The target was a Pseudomonas protein annotated as methionyl-tRNA formyltransferase, possibly a single domain of it. The site considered here was formed mainly by β-strands, with adjoining loops and a short stretch of helix.

Target sequence: MVYKQIIPAQDWYFVHPSAREGGDPVAYQLVCWAVREADGKDEIVGLIAPGLSDGKGITTVPPVQGRYLHREQLTEAELKVVSKR

The binder was a 126-residue nanobody (VHH) with the starting sequence: QVQLVESGGGLVQAGDSLRLSCAASGRNFSFINMGWFRQALGKEREFVAVILLGDAFRYYTDSVKGRFTISRDNAKNTVYLQMNSLKPEDTAVYYCARFRSISSMRLDSEANVDYWGQGTQVTVSS

Predicted starting complex, target first:
Amino acid sequence: MVYKQIIPAQDWYFVHPSAREGGDPVAYQLVCWAVREADGKDEIVGLIAPGLSDGKGITTVPPVQGRYLHREQLTEAELKVVSKR
Amino acid sequence: QVQLVESGGGLVQAGDSLRLSCAASGRNFSFINMGWFRQALGKEREFVAVILLGDAFRYYTDSVKGRFTISRDNAKNTVYLQMNSLKPEDTAVYYCARFRSISSMRLDSEANVDYWGQGTQVTVSS
């Protein structure tokens, strides 16, 4: 994957609802933002490091309906989820 | 309901500078992704600049890099486009836009814009 630009992200998250009704939200902390070309057009996407960080697990946020939120915009439930180890 | 109002367009000479303003209504402006598009006569509307993530990131189309600067003043709910070293090729109607905050934000796709301003004309004579 070739990125045209990598941009610092501090305290940004990608958040989407649980697939189960009544389940906790799913949240990923961004390691950075990235600009890439897709189908002849530029796009911005958040990058995450799911699981153990060893430099090989950096991926885009999942291709699901969700929102990018700053830490200041997170609900209490979302804050609890992102506080896990 | 969001309203976007552009101002600051006009007729200038090549090499001049001009500053466009976009006043936005609504809440939580500091984390809203805002940008500028332009449409020259007889052409498709094209991406110019975006300011994302508060003030963390600015991105420009290649033809304006180094000449145009996007900025925001969150206290005034306003986004600016400072246009320096203007060229006749910059002549267009300039539109302020608010981007949807979704998993992938295509910068040059109007499908990711949820609110448009009315547009302001910029004309650069040689």

Residues were numbered sequentially along each chain, not by an antibody convention. All structures and effects on binding were computed, and none was measured in the laboratory. Each design was made from, and compared with, the best one so far, called the parent.

## Design 1

Predicted affinity after F31S/Y59H stood level with that of the parent, the starting nanobody. Neither molecule could be placed reliably on the target, so the changes to these CDR1 and CDR2 aromatics could not be interpreted through contacts.

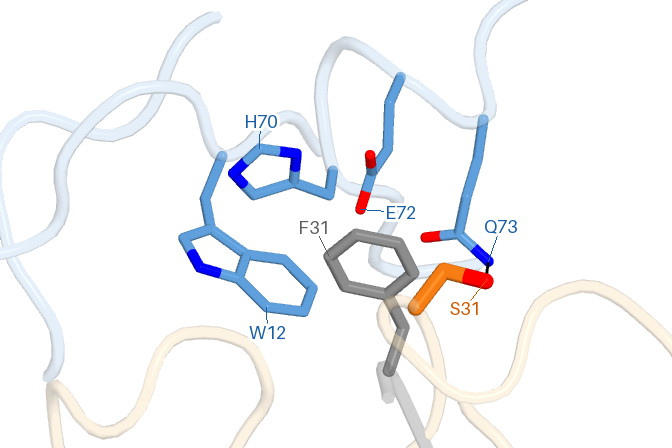
F31S near target Trp12, His70, Glu72 and Gln73, with the old side chain in gray, the new one in orange and target residues in blue. The close-ups each come from a single predicted structure, whose polar contacts are dashed; the text counts only contacts that most of the models share.

## Design 2

The computed binding call for F57I/R100K/A111L was no change. Exchanging a CDR2 ring for a branched aliphatic group, swapping basic residues in CDR3 and enlarging a CDR3 alanine left the binding mode unresolved.

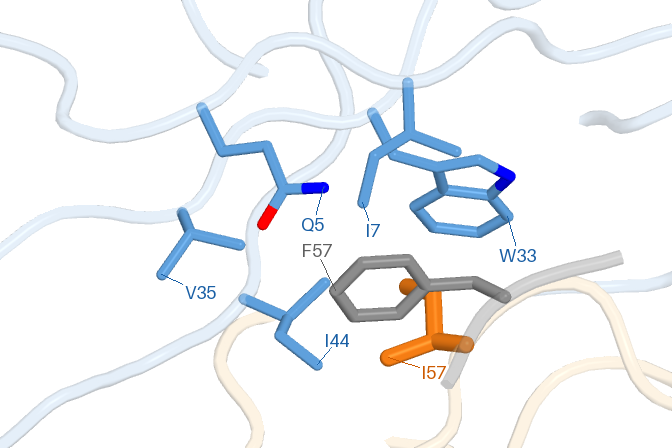
F57I with target Ile7, Trp33, Val35 and Ile44.

## Design 3

Modelled binding after S101T/S103P/M105L was on par with that of the parent. These mutations added branching and rigidity to CDR3, but the orientation of the nanobody remained uncertain and the starting sequence stayed the parent.

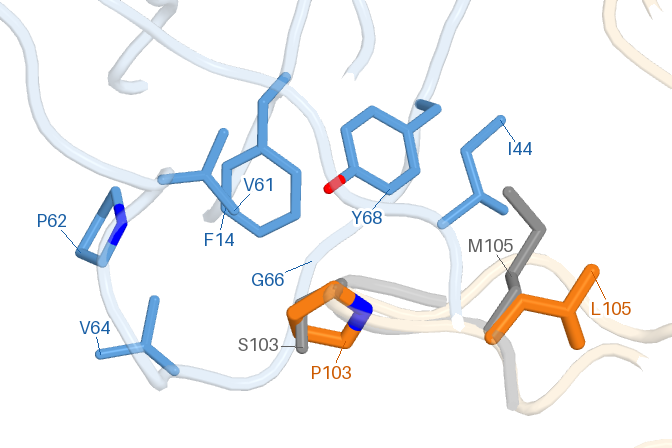
S103P and M105L with target Phe14, Ile44, Val64 and Tyr68.

## Design 4

Predicted affinity after S30R/R58T/S104V stood above that of the parent, and all three mutations were carried forward. A credible complex now emerged. Arg30 in CDR1 formed a salt bridge with target Glu72, Val104 in CDR3 lay against target Glu43, and Thr58 in CDR2 made no consistent contact. Charge pairing and added nonpolar surface may both have helped, although their contributions were not separated.

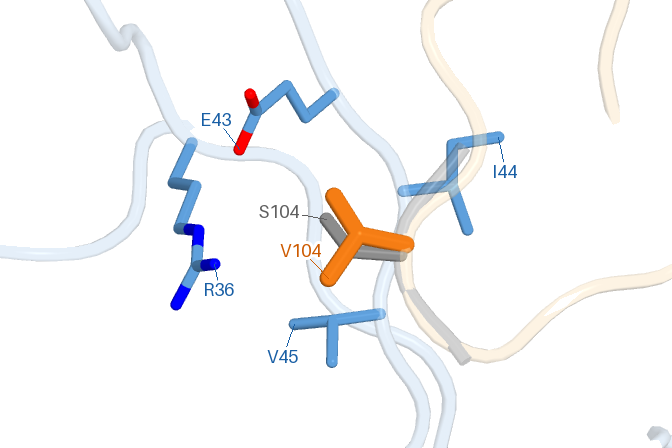
S104V with target Arg36, Glu43, Ile44 and Val45.

## Design 5

The computed call for S103N was no change, and the parent was retained. Like serine, this CDR3 asparagine rested on target Phe14 and hydrogen-bonded through its main chain to target Tyr68. Its amide also reached the backbone of target Val64, while binder Arg106 lost contact with target Lys41. The extra hydrogen bond brought no evident net benefit.

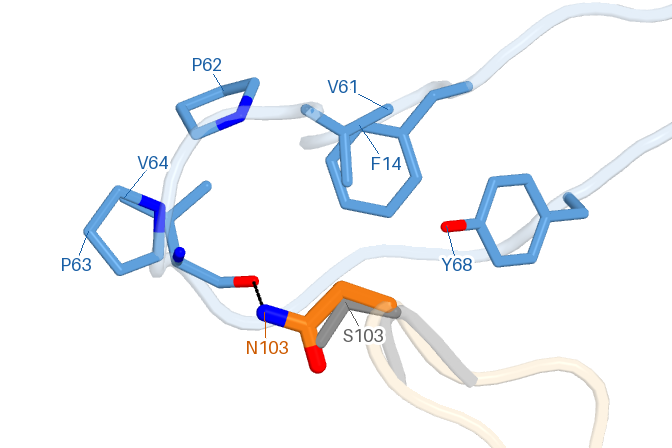
S103N with target Phe14, Val64 and Tyr68.

## Design 6

Binding after F31L/L53S was predicted to match that of the parent, which was kept. Phe31 had spanned target Trp12, His70, Glu72 and Gln73, whereas leucine reached only His70 and Glu72. In CDR2, Ser53 gave up leucine's contact with target Trp33 and only grazed Trp12. CDR3 also lost contacts with target Trp33 and Tyr68. Compensation may have come from binder Leu52, which now met target Trp33, and from new hydrogen bonds linking binder Thr58 and Tyr59 to target Gln5 and Lys4, respectively.

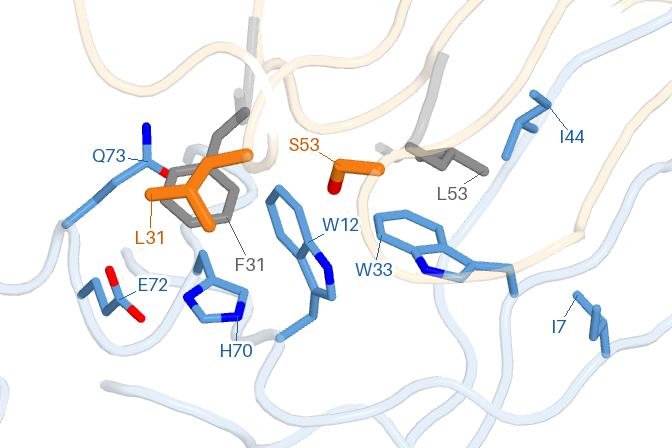
F31L and L53S with target Trp12, Trp33, His70, Glu72 and Gln73.

## Design 7

Predicted affinity after F57Y/I102P stood far above that of the parent, and this design replaced it. Tyr57 preserved the ring's packing against target Ile7, Val35 and Ile44 and added a hydrogen bond to target Asp42, chemistry suited to a hydrophobic patch with a polar rim. Pro102, like isoleucine, made little contact but may have stiffened CDR3. Binder Ser101 gained a hydrogen bond to the backbone of target Tyr68, and binder Tyr59 settled against target Asp42. Neither mutation could be credited alone.

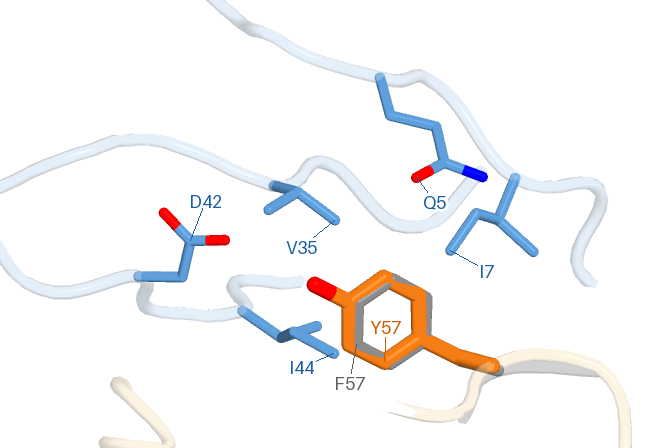
F57Y with target Ile7, Val35, Asp42 and Ile44.

## Design 8

The computed call for S101I was a large loss. Serine had bonded to the backbone of target Tyr68 through both its main chain and its hydroxyl. Isoleucine still touched Tyr68 but formed neither bond, and binder Met105 lost its packing on target Trp33 and Tyr68. The bulkier side chain probably prevented the close approach that backbone pairing requires.

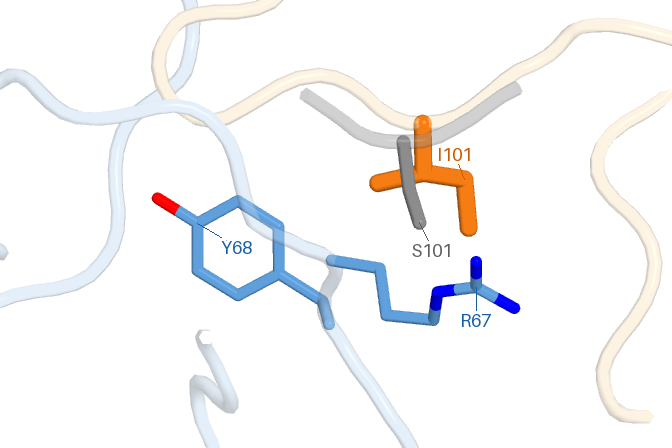
S101I with target Arg67 and Tyr68.

## Design 9

Modelled binding after F31L/V104H/L107I was far worse than that of the parent. Leu31 lost target Glu72, while His104 added target Val45 to its Glu43 contact. In CDR3, Ile107 still lay against target Asp42 and Ile44 but lacked leucine's main-chain hydrogen bond to Asp42. The backbone pairing of binder Ser101 with target Tyr68 also disappeared. Since F31L had been tolerated in design 6, albeit in another background, the CDR3 changes were the likelier cause.

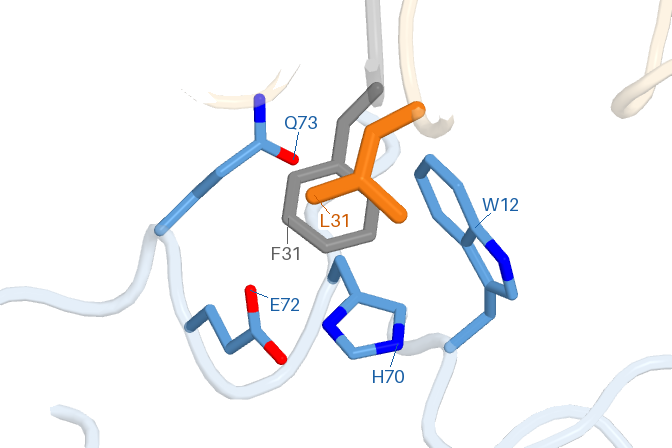
F31L with target Trp12, His70, Glu72 and Gln73.

## Design 10

Predicted affinity after F99L stood above that of the parent, and the mutation was carried forward. Neither side chain at this CDR3 position engaged the target consistently, and the hydrogen bond from binder Tyr57 to target Asp42 was lost. The contacts did not explain the gain; an indirect effect on loop shape was possible.

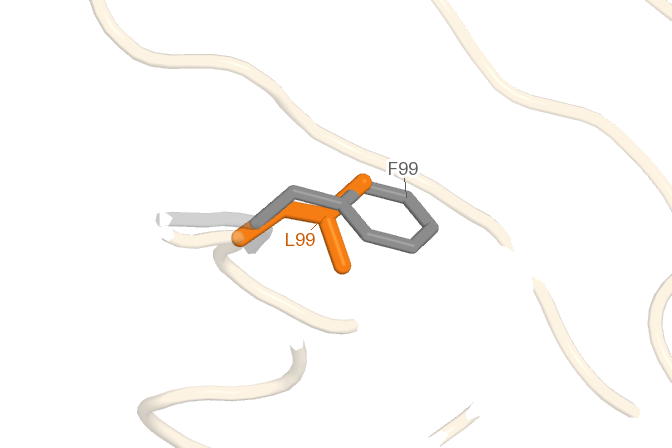
F99L, with no target residue close enough to be drawn.

## Design 11

The computed call for S101Y/S103I/R106H was a large loss. Tyr101 no longer held target Tyr68, and Ile103 lost serine's contact with target Phe14 and its hydrogen bond to Tyr68. His106 touched target Ala38, Lys41 and Glu43 and bonded to the Ala38 backbone, but lacked arginine's salt bridge with Glu43. These new contacts apparently could not replace the original CDR3 attachments.

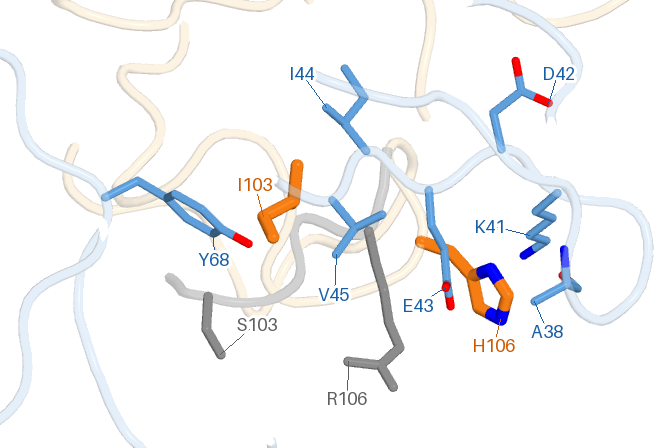
S103I and R106H with target Ala38, Lys41, Glu43 and Tyr68, the old binder being overlaid on the new pose.

## Design 12

Binding after F31Y/V104N/R106Y was predicted to be far worse than that of the parent. Tyr31 touched the same target residues as phenylalanine, and Asn104 stayed against target Glu43 while adding a hydrogen bond to target Arg36. Tyr106 also lay against Glu43 but, being uncharged, could not form the salt bridge. That loss was a plausible cause, as was the cost of burying new polar groups at positions 31 and 104.

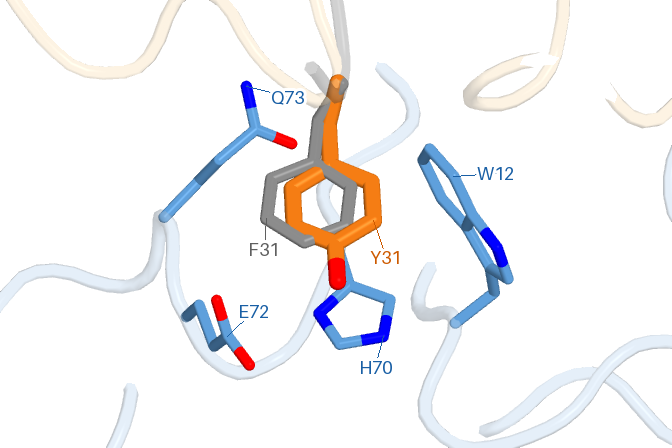
F31Y with target Trp12, His70, Glu72 and Gln73.

## Design 13

Predicted affinity after Y59W/S101Y/S103R stood below that of the parent. Trp59 only brushed target Asp42, where tyrosine had packed. Tyr101 reached target Trp12, Trp33 and Tyr68 but forfeited both of serine's hydrogen bonds. Arg103 kept the existing contacts, extended to target Val61 and Pro63, and bonded to the Val61 backbone. Broader side-chain contact seemingly did not offset the losses at positions 59 and 101.

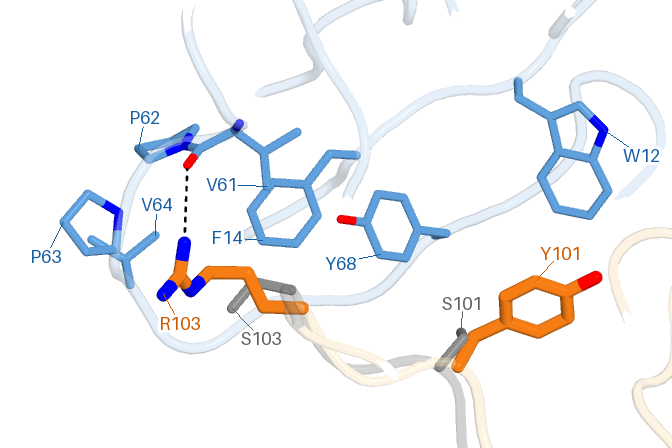
S103R and S101Y with target Trp12, Phe14, Val61, Pro63 and Tyr68.

## Design 14

The computed call for N28P/Y57F/S101R was a large loss. Pro28 in CDR1 lost asparagine's contact with target Gln73, whereas Phe57 retained the packing on target Ile7, Val35 and Ile44. Arg101 scarcely reached target Tyr68 and made neither hydrogen bond. This again suggested that position 101 had little room for a large side chain, although the other mutations may have contributed.

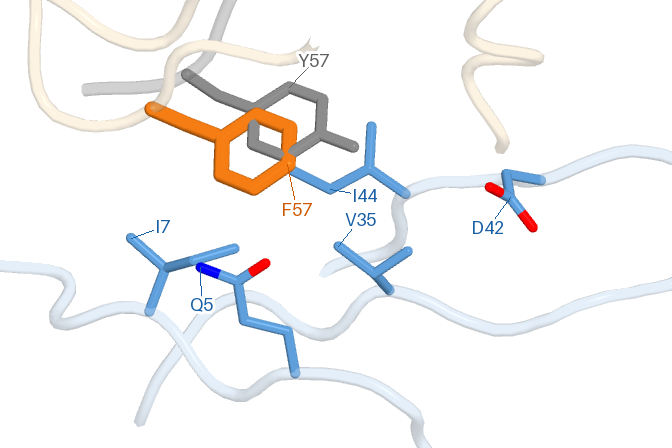
Y57F with target Ile7, Val35, Asp42 and Ile44.

## Design 15

Modelled binding after F31Y/V104Y was far worse than that of the parent. Tyr31 preserved the phenylalanine contacts, Tyr104 touched target Val45 as well as Glu43, and binder Asn28 lost target Gln73. These modest changes did not account for so large a decline. Design 12 had also combined F31Y with a replacement of Val104, so the two effects remained entangled.

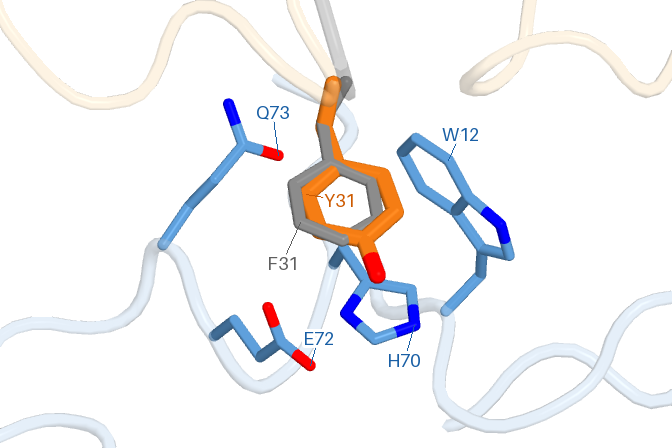
F31Y beside target Trp12, His70, Glu72 and Gln73.

## Design 16

Predicted affinity after N28F/L52T/L53F stood above that of the parent, and this design became the new parent. Phe28 covered target Glu72 as well as Gln73, and Phe53 contacted target Trp12 in addition to Trp33. Thr52, like leucine, only skimmed target Ile44. Binder Tyr57 gained packing on target Gln5 and Asp42 and recovered its Asp42 hydrogen bond, while the hydroxyl of binder Ser101 lost its bond to target Tyr68. Wider aromatic coverage of the helix and tryptophans plausibly helped, though no mutation was tested singly.

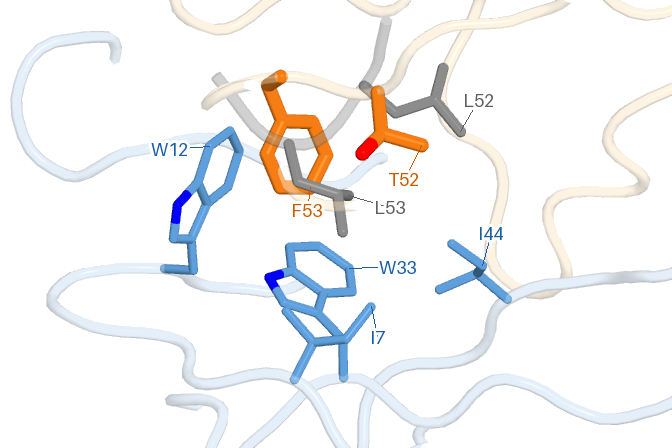
L53F and L52T with target Ile7, Trp12, Trp33 and Ile44.

## Design 17

The computed call for L107E was a large loss, and the complex could no longer be modelled reliably. Leucine had packed against target Asp42 and Ile44 and paired its backbone with Asp42. Glutamate probably failed on two grounds, removing hydrophobic cover from Ile44 and bringing negative charge close to target Asp42 and Glu43.

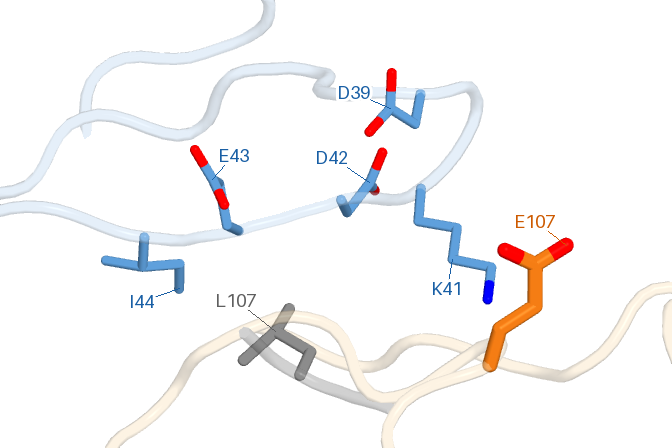
L107E with target Asp42, Glu43 and Ile44, the variant being overlaid on the earlier design's pose.

## Design 18

Binding after Y59F was predicted to be worse than that of the parent. Tyrosine had rested on target Lys41 and Asp42 and hydrogen-bonded to the Asp42 backbone. Without the hydroxyl, the ring made only marginal contact with Asp42. Binder Tyr57 and Leu107 also lost their packing on that residue, and Leu107 its backbone bond, suggesting that the hydroxyl helped organize this part of the interface.

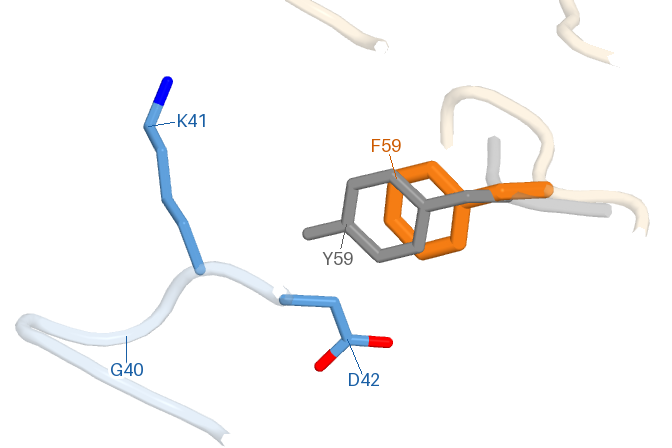
Y59F with target Gly40, Lys41 and Asp42.

## Design 19

Predicted affinity after A56I/R106Y/D108Q stood far below that of the parent. Ile56 in CDR2 packed on target Ile7, which alanine had hardly reached, but binder Tyr57 lost Ile7 and Gln5. In CDR3, Tyr106 exchanged the salt bridge with target Glu43 for a hydrogen bond, and Gln108 lost aspartate's salt bridge with target Lys41. Removing both charge pairs was a likely cause, perhaps compounded by crowding of Tyr57.

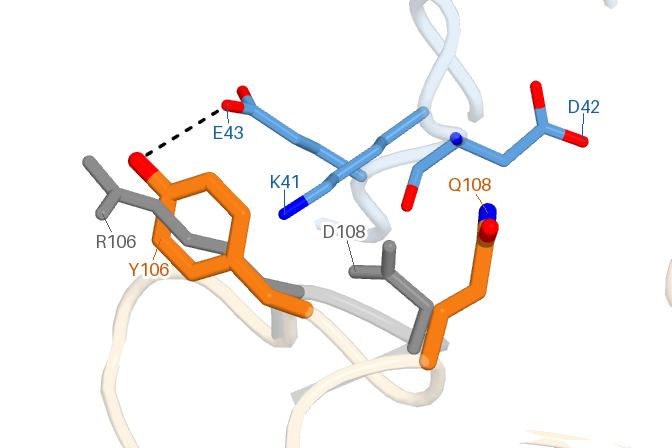
R106Y and D108Q with target Lys41, Asp42 and Glu43.

## Preferences of the target

Design 16 was the best overall, with a confidently modelled interface and far better predicted binding than the starting nanobody. It carried N28F/S30R/L52T/L53F/F57Y/R58T/F99L/I102P/S104V.

Final sequence: QVQLVESGGGLVQAGDSLRLSCAASGRFFRFINMGWFRQALGKEREFVAVITFGDAYTYYTDSVKGRFTISRDNAKNTVYLQMNSLKPEDTAVYYCARLRSPSVMRLDSEANVDYWGQGTQVTVSS

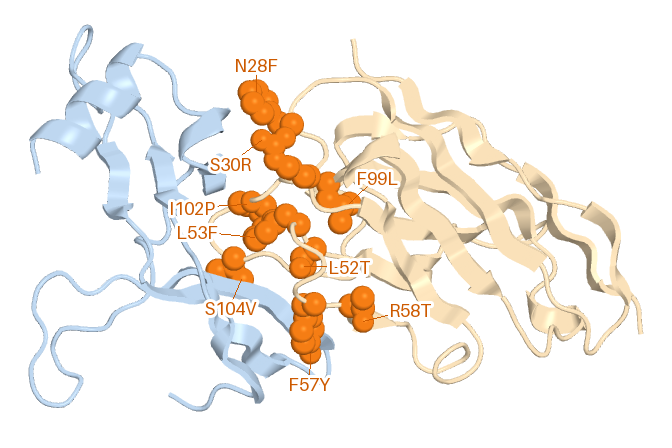
The whole final complex, with the target in pale blue, the binder in pale orange and side chains that differ from the start as orange spheres.

The predictions favored aromatic side chains in CDR1 and CDR2. Binder Phe28 and Phe31 covered the target helix at Glu72 and Gln73, Phe53 met target Trp12 and Trp33, and Tyr57 occupied the patch formed by target Ile7, Val35 and Ile44. Binder position 59 favored tyrosine, whose hydroxyl reached the target Asp42 backbone.

In CDR3, they favored a small serine at 101 for backbone pairing with target Tyr68, and nonpolar Val104, Met105 and Leu107 along the target strand from Asp42 to Ile44, where the latter two also paired main chains. Position 103 accepted serine or asparagine. Leu99 and Pro102 accompanied gains despite little or no direct contact. Complementary charges completed the interface, with binder Arg30, Arg106 and Asp108 facing target Glu72, Glu43 and Lys41, respectively.

The predictions most clearly disfavored bulk at binder position 101, an acid at 107 and removal of the Tyr59 hydroxyl. Tyrosine at 31, replacement of Val104 and loss of charge at 106 or 108 also accompanied large losses, but were tested only in combination. Additional side-chain contacts generally did not compensate when backbone pairing or salt bridges were given up.